Student: The target is a DUF2336 domain-containing protein from Devosia pacifica.

Target sequence: MVLEFLRQPLRTALQRASELARGSLDTREALVELCGANEEALGEKDVLDDALLRAEVQNNLGAALVMLSQHETNESTQKKLLATALRCLGGALQIRTRSVVPREWAITKTNLALAHLQRYRLVGDQIDIMAGRVDVDLARAMFAEMGLEDEKTWAEAVRRQLLSAGKARS

Starting nanobody, numbered sequentially along its chain: QVQLQESGGGLVQAGGSLRLSCAASGNTLSSYSMGWYRQAPGKEREFVAAIFLAGITLYADSVKGRFTISRDNAKNTVYLQMNSLKPEDTAVYYCASVSQDYWGQGTQVTVSS

In silico complex, binder last:
């Protein structure tokens, strides 16, 4: 069997990020690699020149940073990862608007709610629960309106986690 | 595209220090999150440290508090400061992009007891 196209490693970071996202993401090292690939993709010409593609990479980087924060134990590092994730997801929302790309907007809102949930678990500021609830309720309503049942189920699970975390008492 | 070359390895006694350098050519490191990995004989390569474009640093549990990753974009170089070295740190150390698309050739670090 000739696999010459498989031995052509001239791949974009975007292609690498897509491949990594489909793999196992249950280790810190896999998530570090995924974050790195998405960061590199943000510097590629095709991504810089395409706003919606840039927003997709920003969304994916933000989500990967939230996931990575769950594998980190140092509180200062977790805060930095979550702050960076919130900035990436916010950047994606500058482009992904409800009127232009409603499904993608709702996906990013759900990821933003997850970022708020993780920061609440770390810092305990009630503003994060409040912001996360607003974001996920907006996303859930959009997924329902569009008949996107798998995405709606996902948003409902995130909402349940926010409610459970907010009810936990000292 | 980017060529990476490690330097600064060598033989050092336990408790000692070394600073590894990773110089890049052919492209600028300012576009890449960079990391250090190591491989001891007969073992799988393992993650040591990373520095993201945003400046966030991450470390393997085995090196936290002893190793520090940094970068100097003006010199197109990434560093790994290794303090309080242990024999268990003996390995070939590789500089790489965090995506693992670009790798250096490695530099040997040997820590004697």

All structures and binding outcomes here are computed, not measured.

The first candidate is F52W. In the binder's CDR2, Phe52 rests against target Val32, Cys35, Glu39 and Leu68. Which way does affinity move?

Tutor: Sharply downward, by prediction. No reliable binding arrangement emerges, perhaps because tryptophan's larger ring does not fit this mostly hydrophobic patch.

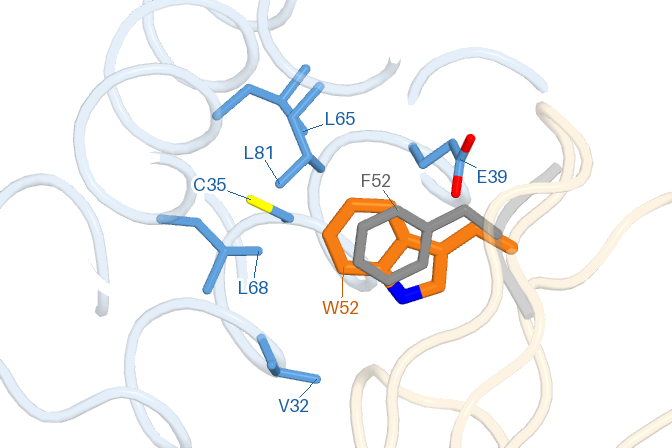
F52W is shown with the old side chain gray, the new one orange and target residues blue, including Val32, Cys35 and Leu68. The close-ups each come from a single predicted structure, whose polar contacts are dashed; the text counts only contacts that most of the models share.

Student: Is T57Q with S99P favourable? Binder Thr57 in CDR2 grazes target Thr77, while Ser99 in CDR3 touches target Ala37 and hydrogen-bonds to Glu40.

Tutor: No, the pair is predicted to be highly unfavourable, and the binder's placement becomes uncertain. Proline lacks serine's hydroxyl and restricts the backbone, but neither replacement can be blamed alone.

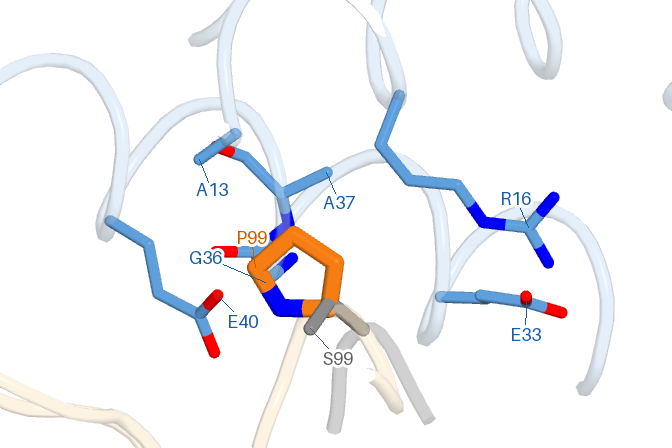
S99P is overlaid on the earlier pose, near target Gly36, Ala37 and Glu40.

Student: Binder Leu58 in CDR2 touches target Leu68. Suppose I claim L58I binds better than the baseline. Do you agree?

Tutor: I agree: predicted binding is far better, and this becomes the baseline. Ile58 contacts target Arg28, Val32, Leu68, Glu72 and Leu81, and binder Phe47 gains contact with Val32. Branching nearer the backbone probably suits this helical surface.

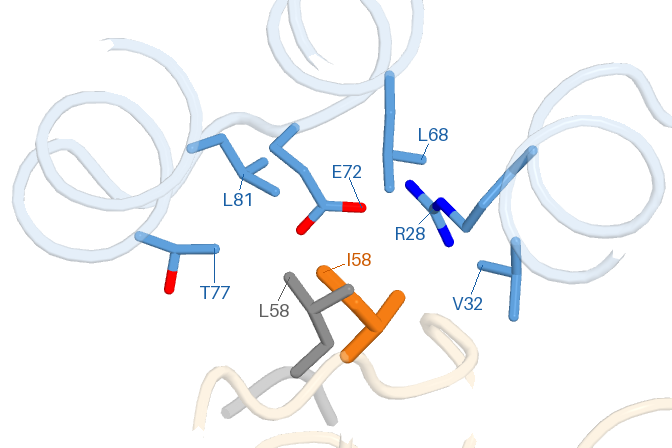
L58I is shown among target Arg28, Val32, Leu68, Glu72 and Leu81.

Student: Binder Gln100 in CDR3 lies against target Glu33. In which direction does Q100L shift affinity?

Tutor: Downward; affinity is expected to drop. Leucine still touches Glu33, but a hydrocarbon is probably a poorer neighbour for a carboxylate than a polar amide is.

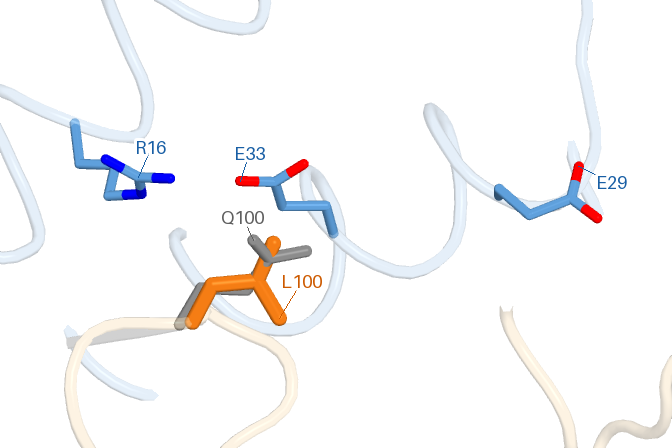
Q100L is shown near target Glu29 and Glu33.

Student: Could you say whether D101R helps? Binder Asp101 in CDR3 sits near the similarly charged target Glu40.

Tutor: Yes, it is predicted to help, and it is kept. Arg101 touches target Pro9 and forms a salt bridge with Glu44. Trading repulsion for attraction seems to outweigh two losses: binder Leu53's backbone hydrogen bond to target Glu39, and Ile58's contact with target Val32.

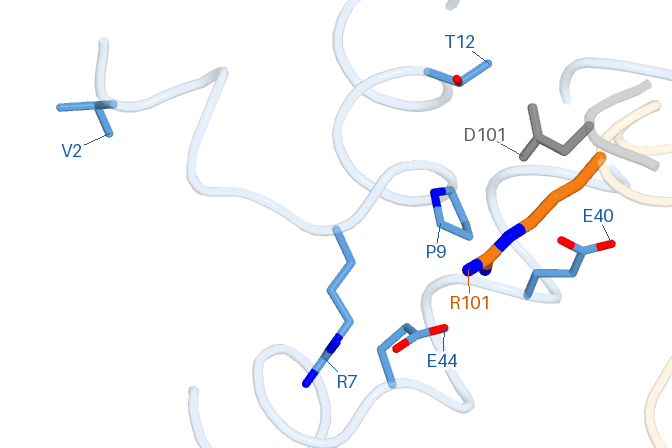
D101R is shown with target Pro9, Glu40 and Glu44.

Student: Binder Ser99 now touches target Gly36, Ala37 and Glu40, hydrogen-bonding to the last. Claim: S99E beats the baseline. Agree or disagree?

Tutor: Disagree; modelled binding is far worse, with no dependable placement. Glutamate probably brings too much bulk and negative charge beside Glu40.

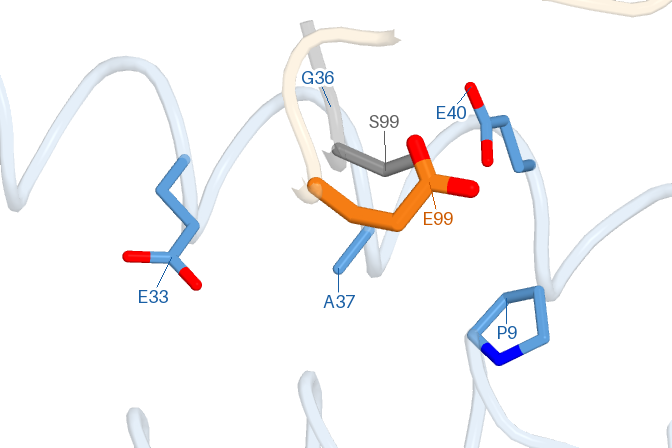
S99E is shown beside target Gly36, Ala37 and Glu40.

Student: What does F52H do to affinity? Binder Phe52 currently contacts target Val32, Cys35 and Leu68.

Tutor: Predicted affinity falls steeply, and the complex is no longer well defined. Histidine keeps a ring but is likely too polar for these neighbours.

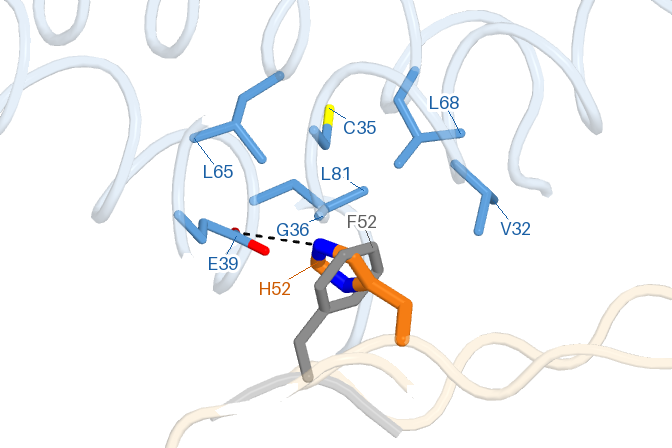
F52H is shown with target Val32, Cys35 and Leu68.

Student: Binder Val98 in CDR3 leans on target Val32. Is V98W a favourable replacement?

Tutor: No, it is computed to be very unfavourable. Trp98 reaches target Val32 and Glu33, and binder Ser33 gains contacts with target Gly36 and Glu40. However, binder Ser99 loses target Ala37, and Gln100 loses Glu33. The large ring may displace its own loop.

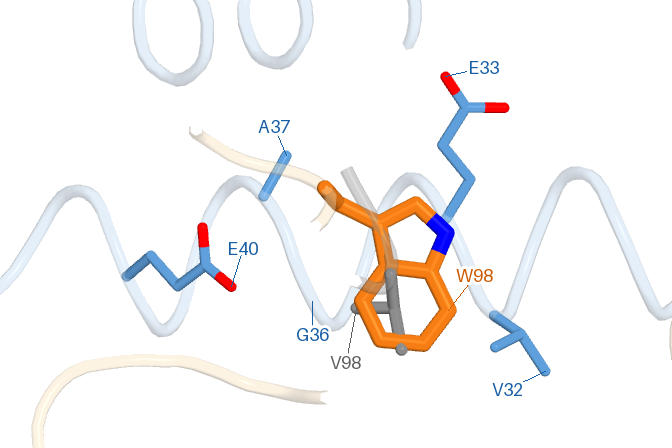
V98W is shown near target Val32 and Glu33, with the old binder overlaid on the new pose.

Student: Binder Tyr59 in CDR2 only brushes target Arg28. Would you agree that Y59L improves on the baseline?

Tutor: No, predicted binding is worse. Leu59 makes a backbone hydrogen bond to Arg28, while binder Ile58 and Val98 gain contacts with target Val32 and Gly36, respectively. These contacts do not explain the decline.

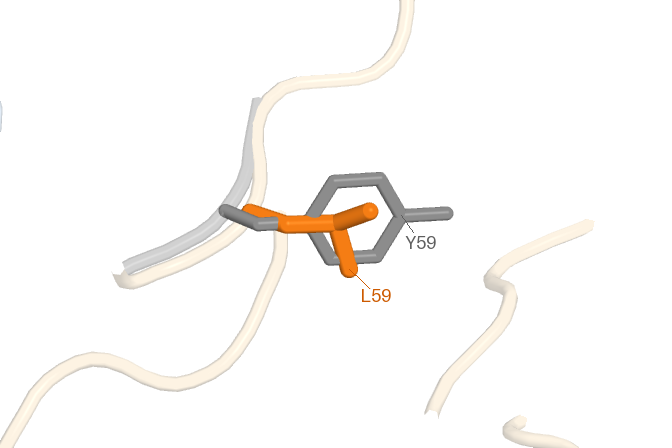
Y59L is shown with no target residue close enough to draw.

Student: Where does S99Y send affinity, given binder Ser99's fit against target Gly36 and Ala37 and its hydrogen bond to Glu40?

Tutor: Far downward, in the prediction. Tyr99 touches target Ala13, Arg16, Ala37 and Glu40, but that hydrogen bond disappears. Despite contacts gained elsewhere, a hydroxyl close to the backbone seems more valuable than reach.

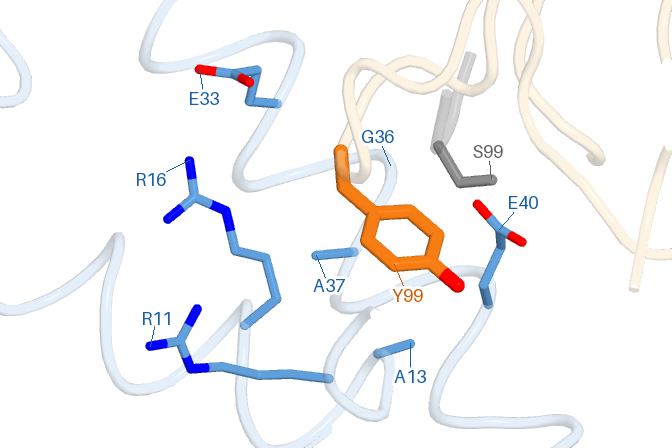
S99Y is shown among target Ala13, Arg16, Ala37 and Glu40.

Student: Binder Ile56 in CDR2 sits against target Lys80 and Leu81. Does I56L favour binding?

Tutor: No, it is expected to weaken binding. Leucine touches the same residues, so the contacts offer no clear reason, though its branching may fit less snugly.

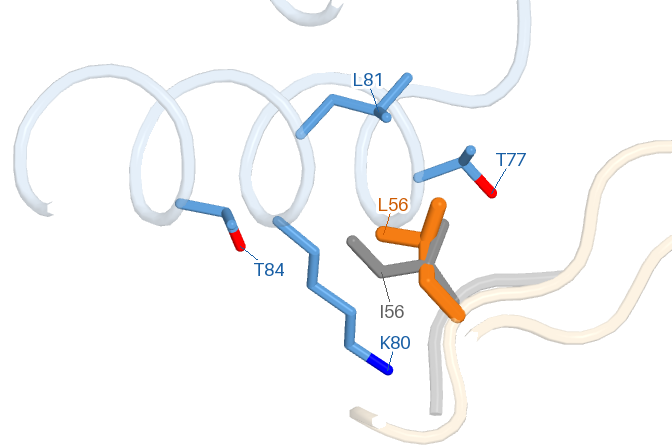
I56L is shown beside target Lys80 and Leu81.

Student: Take I56D with V98F, replacing binder residues that touch target Lys80 and Leu81, and Val32, respectively. Claim: this candidate binds better.

Tutor: Disagree; it is predicted to bind far worse and has no trustworthy placement. Charge beside Leu81 or bulk beside Val32 could be responsible, but the pair does not separate them.

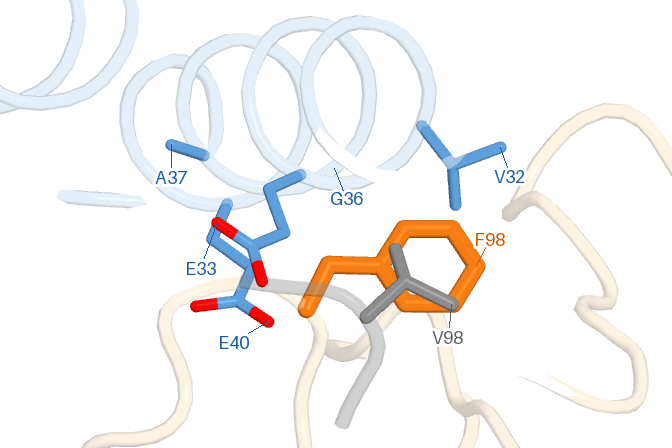
V98F is shown near target Val32, Glu33 and Gly36.

Student: Which way does S99D move affinity? It replaces the binder serine that hydrogen-bonds to target Glu40.

Tutor: Strongly downward, as modelled. Asp99 still touches target Ala37, but loses the hydrogen bond and puts negative charge near Glu40. Even a short acid appears unsuitable here.

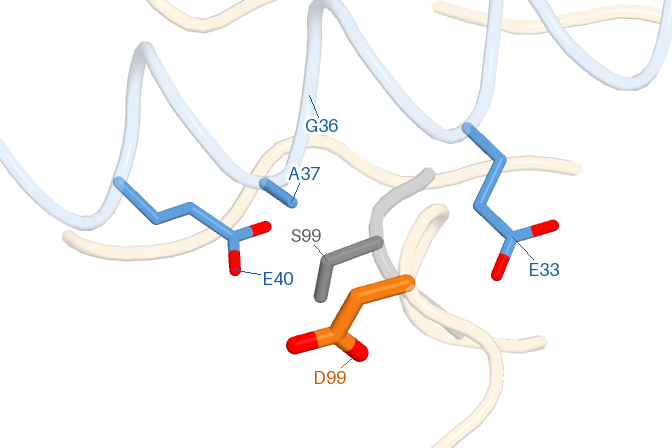
S99D is shown with target Ala37 and Glu40.

Student: Binder Ser33 in CDR1 hydrogen-bonds to target Glu39, and Ser97 in CDR3 skims target Glu40. Is S33N with S97T beneficial?

Tutor: No, predicted binding declines. Asn33 only grazes target Cys35, Gly36 and Glu39, Thr97 still skims Glu40, and binder Ile58 loses target Leu68. The missing hydrogen bond may matter, though neither replacement is isolated.

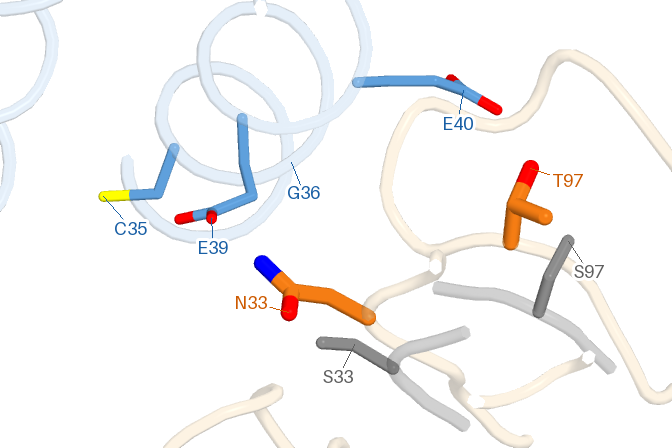
S33N and S97T are shown with target Cys35, Gly36, Glu39 and Glu40.

Student: Binder Leu53 in CDR2 touches target Glu39, and Gln100 touches target Glu33. Claim: L53K with Q100K outperforms the baseline. Agree?

Tutor: Agreed, modelled binding improves, and both are kept. Lys100 forms salt bridges with target Glu29 and Glu33, Lys53 hardly reaches Glu39, and binder Ile58 regains target Val32. The salt bridges are a plausible cause, but the gain belongs to the pair.

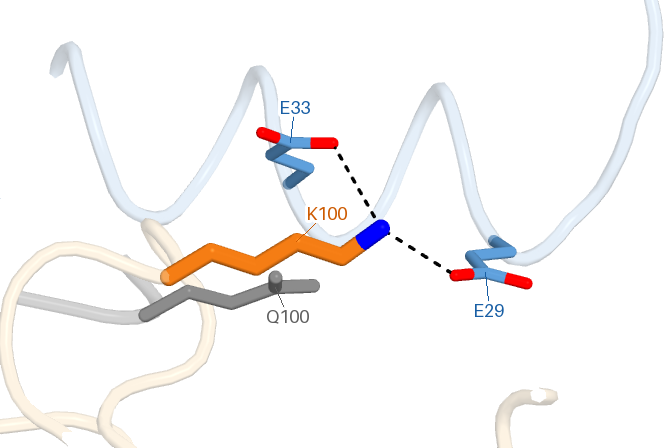
Q100K is shown with target Glu29 and Glu33.

Student: How does F52G shift affinity? It removes the binder ring lying against target Val32, Cys35 and Leu68.

Tutor: Predicted affinity drops greatly. Gly52 makes no consistent target contact, presumably leaving the hydrophobic patch uncovered.

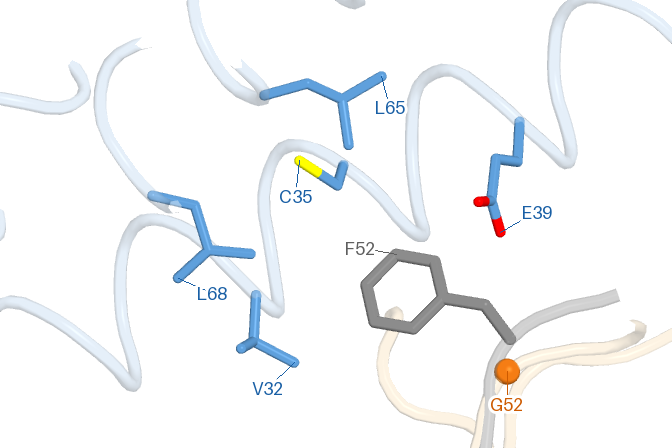
F52G is shown near target Val32, Cys35 and Leu68.

Student: Which design comes out best overall?

Tutor: The one carrying L53K, L58I, Q100K and D101R. It is predicted to bind far better than the start, with a confidently modelled interface.

Final sequence: QVQLQESGGGLVQAGGSLRLSCAASGNTLSSYSMGWYRQAPGKEREFVAAIFKAGITIYADSVKGRFTISRDNAKNTVYLQMNSLKPEDTAVYYCASVSKRYWGQGTQVTVSS

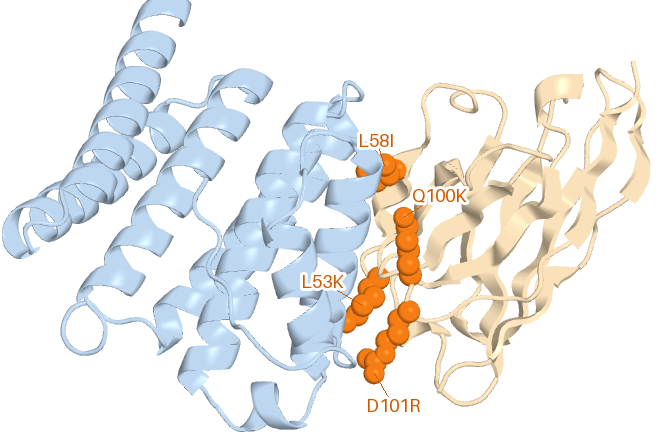
The final complex shows the target in pale blue, the binder in pale orange and the replaced side chains as orange spheres.

Student: What does this target want from a binder?

Tutor: The predictions favour a closely fitted hydrophobic centre. Binder Phe52 covers target Val32, Cys35 and Leu68, supported by binder Ile58, Val98 and Phe47, while Ile56 meets target Lys80 and Leu81. Isoleucine does better than leucine at both 56 and 58.

Around that centre, they favour complementary charge: binder Arg101 facing target Glu44, binder Lys100 (introduced together with Lys53) facing Glu29 and Glu33, and the unchanged binder Asp61 facing Arg28. Small hydrogen-bonding side chains appear to suit binder positions 33 and 99, where serines meet target Glu39 and Glu40, with the stronger evidence at 99.

On the binder, the predictions argue against making Phe52 larger, smaller or polar, adding bulk at 98 or 99, placing acids at 99, and using leucine at 59 or 100. Extra contacts alone are not enough; size, shape and charge seem to need to match the target too.